The target is an HTH arsR-type domain-containing protein from the TACK group, and the binder is a nanobody.

Target sequence: MSIQEVREKLKVYRALDNEIRLRILLTLSKESPLAFSDIVRRVGVEKGLLAYHIGVLKSVGLVECRYERHSSKLSKYWLTDKARKVLKELNLI
Starting nanobody, the first parent sequence: QVQLVETGGGLVQPGGSLRLSCTASGFTYKPTFLTWYRQAPGKQRELVAVIVSFLGKANYTDSVRGRFTISRDNTKNMVYLQMNSLKPEDTAVYYCNVLVFLSWGQGTQVTVSS

Predicted structure:
């Protein structure tokens, strides 16, 4: 395993090691895709804080966001296959 | 630097029980995941149990489900693995860990033999 591969794996694990981010991932593992407002309701945190944590998850490839052109008010969020694999390795799903 | 020290291993007969303990030190960070792994001779280290500290939610590899229980004492920064109905196949060195940023401790040997 290269040094770069080790660094990328550590970034993923650091992103998992947060209560709010784990709640987001578990929510999306049960139902994807979800709108931002649905995630806010289910996770139960302030919108700005949720947006920050989703940003972290997107940056390491654990959550995907797609923005629909004709529905610019709503983005949809998916749990990625990368995230499912990691959660399964940890016996969380 | 976080340090995790495993204790409670020993020699036990099949069907017996042991309780492993993990003492954490270096408390600048409270991990979300607390884990137990094991490594049998000639085998790769495998995840045995995980607990999500803020949820108290635990999960187990299939081979130990219903026999092992991971738990945490939040007041003492300790994590435990209660092992019941032990089998020879459970013979291994057991390690506790967190999800990230740690080297492994020495582990604690569990030997299940008649």

Every structure and every outcome here is computed, not measured: binding is judged from modelled complexes and how favorable their interfaces look. Residues are numbered straight along each chain, not by an antibody scheme.

Hypothetically, would Tyr29Arg/Thr32Val/Phe33Ile/Phe101Thr make this binder worse at binding the target or better? Much better, by prediction, and the four-swap variant becomes the parent sequence. In CDR1, Tyr29 and Thr32 hydrogen-bond to the target's Asp17, and Phe33 packs against its Leu16, Asp17, Leu22 and Leu92. Afterwards Val32 keeps its backbone bond to Asp17, and the smaller Ile33 still packs on Leu16 and Leu22. In CDR2, Val50 gains packing on the target's Asn91 and Leu92. In CDR3, residue 101 does little before or after. A less bulky CDR1 may let CDR2 sit closer, but the trial can't divide the credit among the swaps.

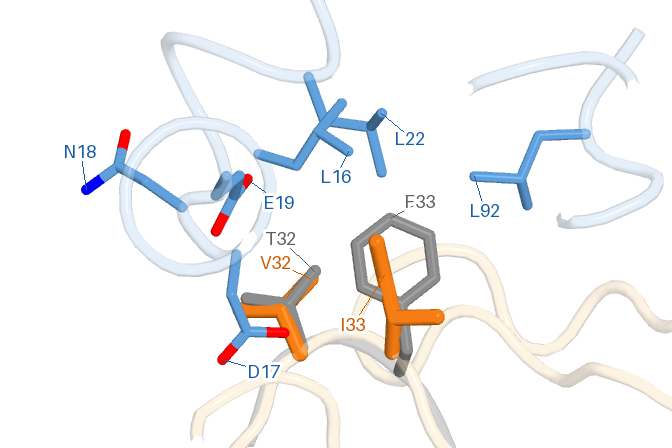
Close-up of Phe33Ile and Thr32Val, old side chains gray and new ones orange, with target residues including Leu16, Asp17, Leu22 and Leu92 in blue. Only one of the repeated predictions is pictured each time, with dashes for its possible hydrogen bonds; the description keeps to bonds found in a majority of the models.

Say whether Val100Gly raises binding. It doesn't; predicted binding is flat, and the parent sequence stands. Val100, in CDR3, packs on the target's Asp17. Gly100 has no side chain to do that, but its backbone hydrogen-bonds to the target's Arg14. Elsewhere, Asn59 loses its hydrogen bond to Asn91 of the target. The gain and the losses plausibly cancel.

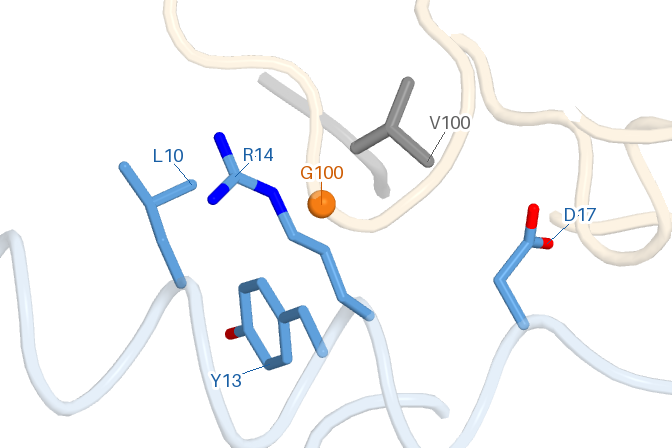
Close-up of Val100Gly with the target's Leu10, Tyr13, Arg14 and Asp17.

Should I expect Phe54Tyr/Leu55Phe/Asn59Asp/Leu102Glu to boost binding? No, expect a steep predicted decline; the parent sequence is kept. In the parent, CDR2 residue Phe54 packs on the target's Glu19, Leu22 and Arg23, Asn59 hydrogen-bonds to Asn91, and CDR3 residue Leu102 packs on Val6, Lys9 and Tyr13. With the swaps, the model settles on no reliable placement, so there are no new contacts to read. Asp59 trades a neutral amide for a negative charge, a possible problem, but any of the four could be responsible.

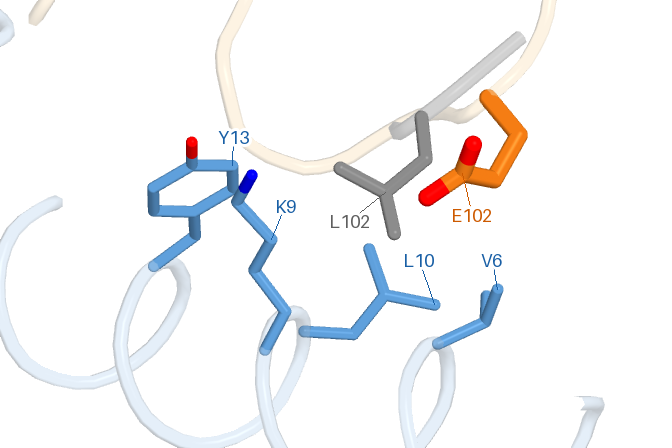
Close-up of Leu102Glu with the target's Val6, Lys9, Leu10 and Tyr13.

Hypothetically, would Arg29Leu make this binder worse at binding the target or better? Worse, the prediction says, so Arg29 stays. This CDR1 side chain only grazes the target's Arg14 and Asp17, yet Leu29 makes no steady contact at all, and neighboring Ile33 loses its packing on the target's Leu16. The likely reason is charge: arginine's positive charge suits the acidic Asp17, and leucine has none.

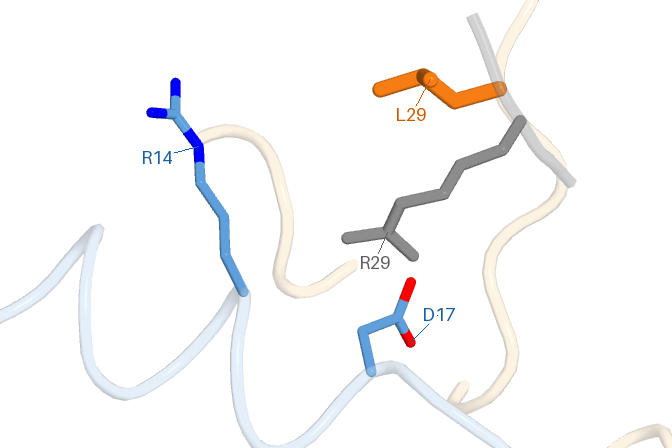
Close-up of Arg29Leu with the target's Arg14 and Asp17.

Say whether Val50Leu raises binding. It doesn't; it lowers it sharply in the prediction, and Val50 is retained. Val50, in CDR2, packs on the target's Asn91 and Leu92. Leu50 reaches Leu90 and Leu92 instead, while Asn59 and Leu47 lose their contacts with Asn91 and Ile33 loses Leu16. Even a slightly larger side chain seems to disturb this crowded spot.

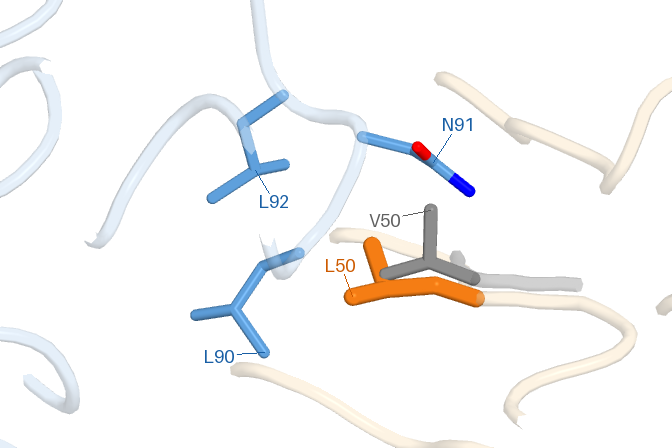
Close-up of Val50Leu with the target's Leu90, Asn91 and Leu92.

Should I expect Phe54His/Leu55Tyr to boost binding? No, expect no change; the model rates the pair level with the parent sequence, which stays. In CDR2, Phe54 packs on the target's Glu19, Leu22 and Arg23. His54 keeps only Glu19, adding a hydrogen bond to it, while Tyr55 packs on and hydrogen-bonds to Arg23, which Leu55 merely brushes. Polar contacts appear to make up for lost greasy ones, though only for the two swaps together.

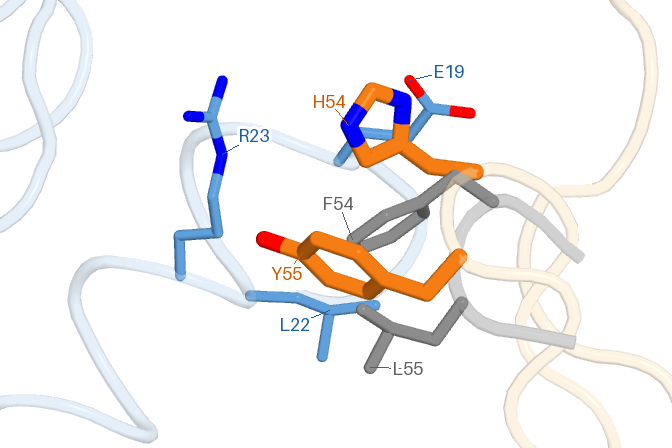
Close-up of Phe54His and Leu55Tyr with the target's Glu19, Leu22 and Arg23.

Hypothetically, would Pro31Leu/Val100Thr make this binder worse at binding the target or better? Worse, as modelled, and the parent sequence is unchanged. In CDR1, Pro31 lightly touches the target's Asp17, and Leu31 touches nothing steadily. In CDR3, Thr100 packs on Asp17 as Val100 does, and adds Arg14. The losses lie nearby: Val32's backbone bond to Asp17 and Asn59's bond to Asn91 both go. Which swap is to blame stays open.

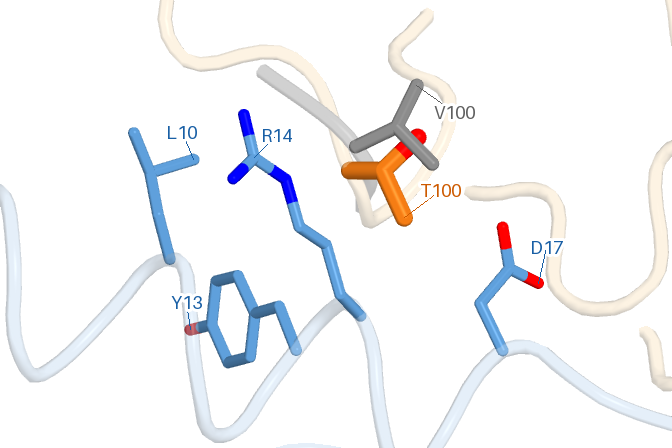
Close-up of Val100Thr with the target's Leu10, Tyr13, Arg14 and Asp17.

Say whether Val52Ala/Phe54Leu/Leu99Phe/Leu102Phe raises binding. It doesn't; it lowers predicted binding by a wide margin, and none of the four is carried forward. In CDR2, Ala52 is too short to do more than brush the target's Leu22, where Val52 packs, and Leu54 loses Leu22 as well. In CDR3, Phe99 keeps the target's Tyr13 and Leu90 but gives up Leu16, while Phe102 adds Leu10. Weaker packing around Leu22 and Leu16 probably outweighs that one gain.

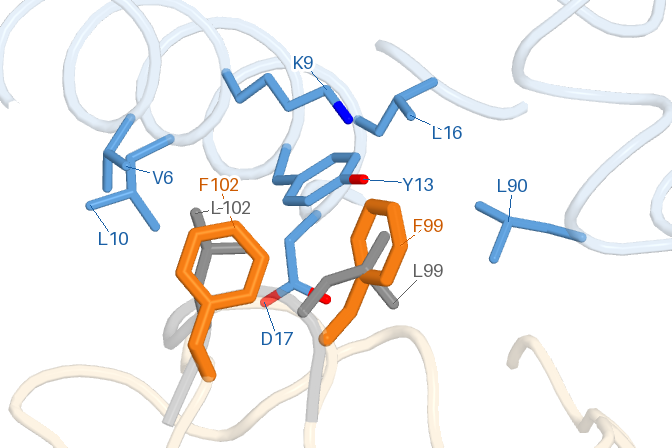
Close-up of Leu102Phe and Leu99Phe with target residues including Leu10, Tyr13, Leu16 and Leu90.

Should I expect Pro31Ile/Leu99Trp to boost binding? No, expect a large decline, again as a prediction; the parent sequence stands. Ile31 touches the target's Asp17 as lightly as Pro31 does. In CDR3, Trp99 holds on to Tyr13 and Leu90 and gains Asp17, but loses Leu16. Meanwhile CDR2 loses Val50's packing on Asn91 and Asn59's hydrogen bond to it. The bulk of tryptophan may push the loops out of place, though the trial doesn't separate the two swaps.

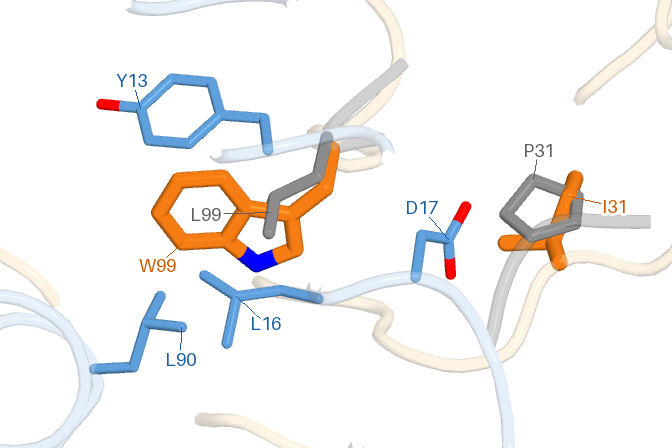
Close-up of Leu99Trp and Pro31Ile with the target's Tyr13, Leu16, Asp17 and Leu90.

Hypothetically, would Pro31His/Val32Ser/Leu99Val/Leu102Phe make this binder worse at binding the target or better? Worse, according to the model, so the parent sequence remains. His31 does gain a hydrogen bond to the target's Asp17. But Ser32 keeps only its backbone bond there and loses Val32's packing on Asp17 and Asn18, Val99 no longer reaches Leu16, and Ile33 loses both Leu16 and its backbone bond to Asp17. One new polar contact seems a poor exchange for these.

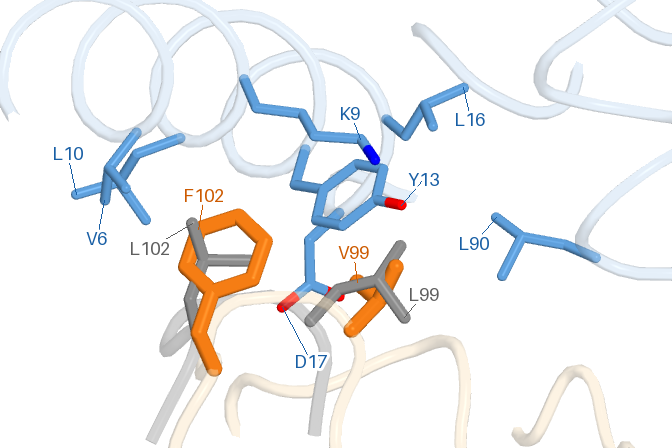
Close-up of Leu102Phe and Leu99Val with target residues including Leu10, Tyr13, Leu16 and Leu90.

Say whether Pro31Asn/Val50Trp/Phe54Tyr/Thr101Ile raises binding. It doesn't; predicted binding falls a long way, and the parent sequence is kept. Val50 normally packs on the target's Asn91 and Leu92, and Phe54 on Glu19, Leu22 and Arg23; the variant has no dependable pose in which to look for replacements. Trp50 is far larger than valine and may simply not fit, but the four swaps come as a package.

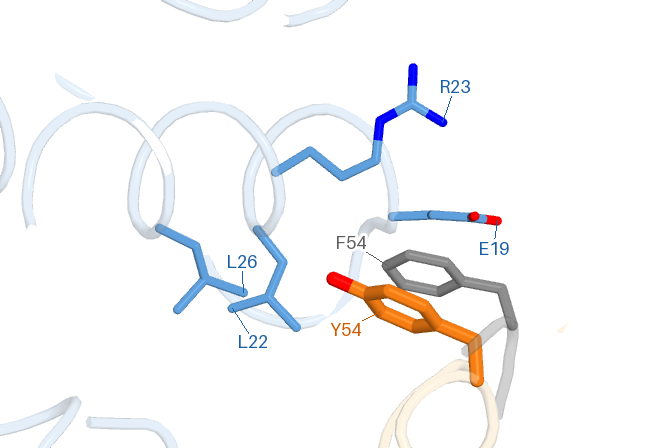
Close-up of Phe54Tyr with the target's Glu19, Leu22, Arg23 and Leu26.

Should I expect Lys57Tyr/Val100Gly to boost binding? Yes, a boost is likely by prediction, and this pair joins the parent sequence. Lys57, in CDR2, has no steady contact. Tyr57 packs on the target's Leu92, and its side chain hydrogen-bonds to the backbone of Asn91 and Leu92. Gly100 again offers a backbone bond to Arg14. Since Val100Gly alone is flat in the earlier parent, Tyr57 looks like the main contributor, perhaps because its ring can pack and its hydroxyl can bond.

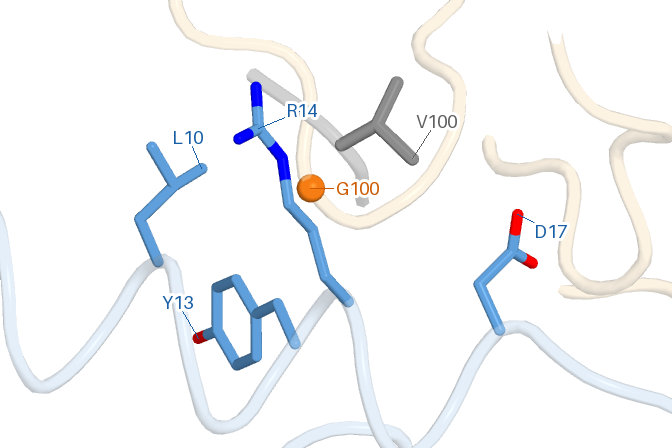
Close-up of Val100Gly with the target's Leu10, Tyr13, Arg14 and Asp17.

Hypothetically, would Arg29Glu/Val98Leu make this binder worse at binding the target or better? Worse, in the prediction, and Arg29 stays again. In the current parent, Arg29 forms a salt bridge with the target's Asp17 despite sitting near the like-charged Arg14. Glu29 has no steady contact, and its negative charge would be expected to repel Asp17. In CDR3, Leu98 also loses Val98's light touch on Asp17, so the blame may be shared.

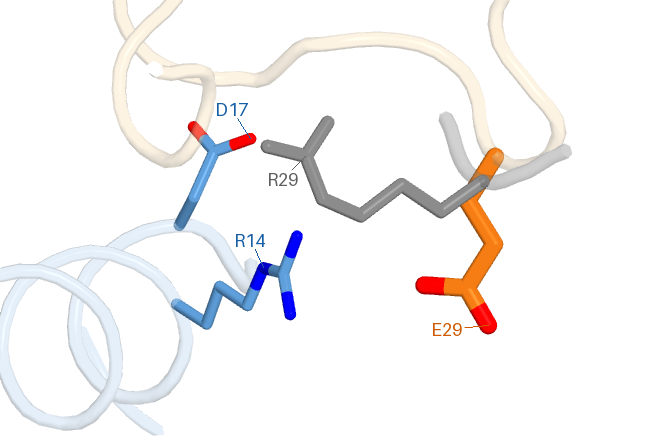
Close-up of Arg29Glu with the target's Arg14 and Asp17.

Say whether Asn59His/Leu99Lys raises binding. It doesn't; it lowers predicted binding severely, and both original residues remain. Asn59's side chain hydrogen-bonds to the backbone of the target's Asn91, and Leu99 packs among Tyr13, Leu16, Asp17 and Leu90. The variant gives no trustworthy pose. A charged lysine is a likely misfit in Leu99's largely greasy pocket, though His59 could contribute too.

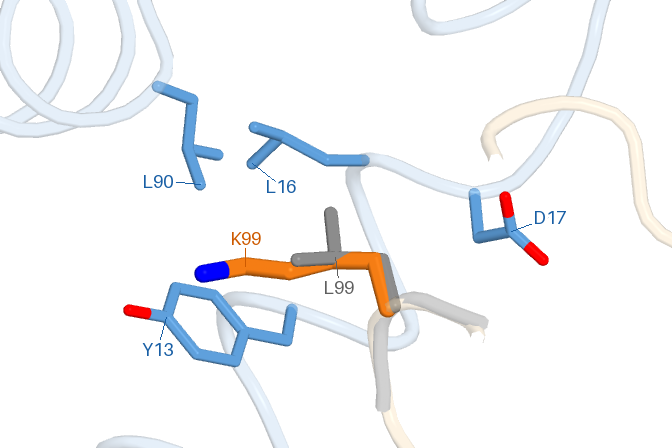
Close-up of Leu99Lys, laid onto the earlier design's pose, with the target's Tyr13, Leu16, Asp17 and Leu90.

Should I expect Ile33Trp to boost binding? No, expect a severe decline, as computed; Ile33 is retained. Ile33 packs on the target's Leu16 and Leu22, and its backbone hydrogen-bonds to Asp17. With Trp33 the model finds no convincing way to dock the binder. As the only swap, it carries the result alone, and its much larger side chain is the probable cause.

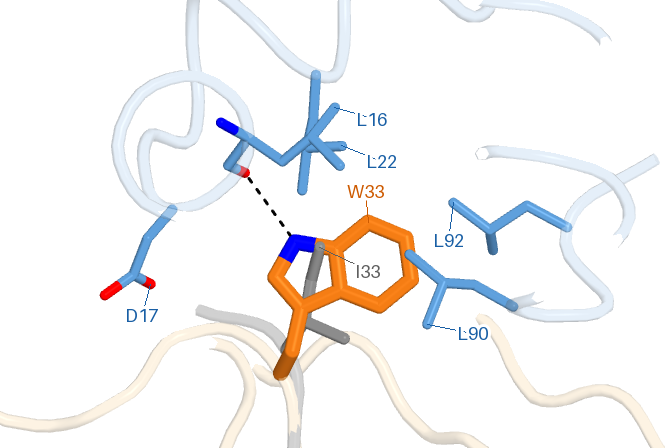
Close-up of Ile33Trp with target residues including Leu16, Asp17, Leu22 and Leu92.

Hypothetically, would Leu102Glu make this binder worse at binding the target or better? Better, the model predicts, and Glu102 enters the parent sequence. In CDR3, Leu102 packs on the target's Leu10, and so does Glu102. Arg29 gains packing on Arg14, while Gly100 loses its backbone bond to that residue. These contacts don't clearly explain the gain. The same swap appears earlier in a four-swap variant that fares badly, so that failure can't be pinned on Glu102.

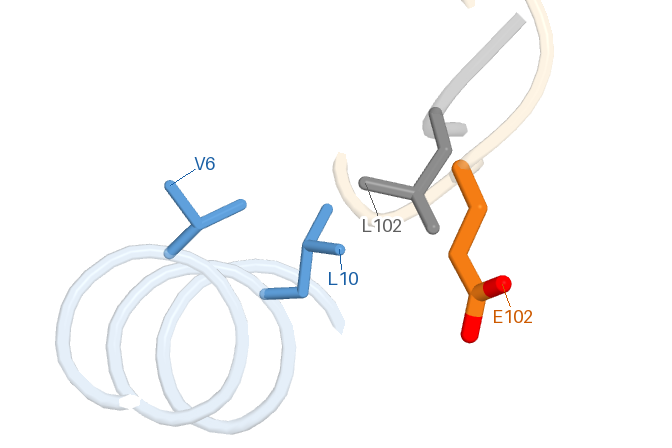
Close-up of Leu102Glu with the target's Val6 and Leu10.

Say whether Leu99Ile raises binding. It doesn't; predicted binding is flat, and Leu99 stays. Ile99 still packs on the target's Tyr13 and Leu90 but loses Leu16, while Ile33 picks up Leu92. Isoleucine is equally greasy and about the same size, which probably explains why so little changes.

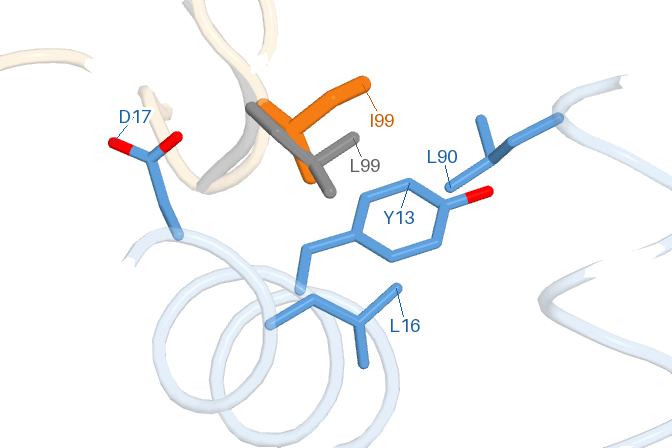
Close-up of Leu99Ile with the target's Tyr13, Leu16, Asp17 and Leu90.

Which design, then, is the overall best? The parent sequence as it now stands, with Arg29, Val32, Ile33, Tyr57, Gly100, Thr101 and Glu102, is predicted to bind far better than the start.

Final sequence: QVQLVETGGGLVQPGGSLRLSCTASGFTRKPVILTWYRQAPGKQRELVAVIVSFLGYANYTDSVRGRFTISRDNTKNMVYLQMNSLKPEDTAVYYCNVLGTESWGQGTQVTVSS

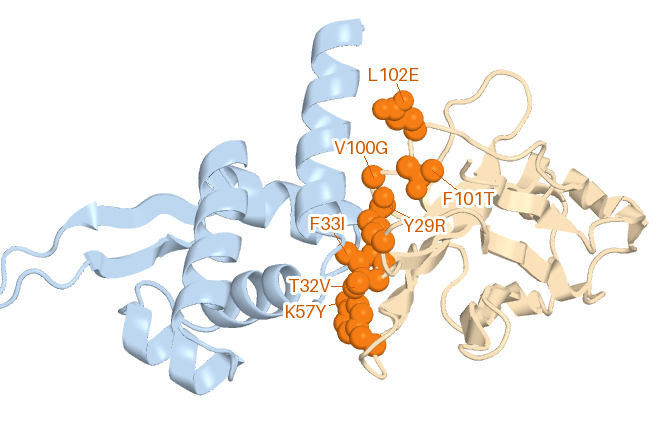
The whole final complex, target pale blue and binder pale orange, with the side chains that differ from the start as orange spheres.

What does this target want from a binder? The predictions favor a compact, greasy center with polar contacts around it. Position 33 favors isoleucine against the target's Leu16 and Leu22, and tryptophan is to be avoided. Position 50 favors valine beside Asn91 and Leu92; leucine alone is already too much. Position 99 wants a mid-sized greasy side chain, leucine or isoleucine, facing Tyr13 and Leu90; variants with valine, phenylalanine, tryptophan or lysine there all fare worse, though always alongside other swaps.

At the edges, position 29 favors a positive charge near Asp17. Position 57 probably favors tyrosine, and position 59 asparagine, both bonding to the backbone of Asn91. Position 54 favors phenylalanine over Glu19, Leu22 and Arg23, although histidine is tolerated with Tyr55. Position 100 accepts glycine, and position 102 favors glutamate in the final setting, for reasons the contacts leave unclear. Replacements for Pro31 appear only in declining variants, never alone, so leaving it be is the cautious choice.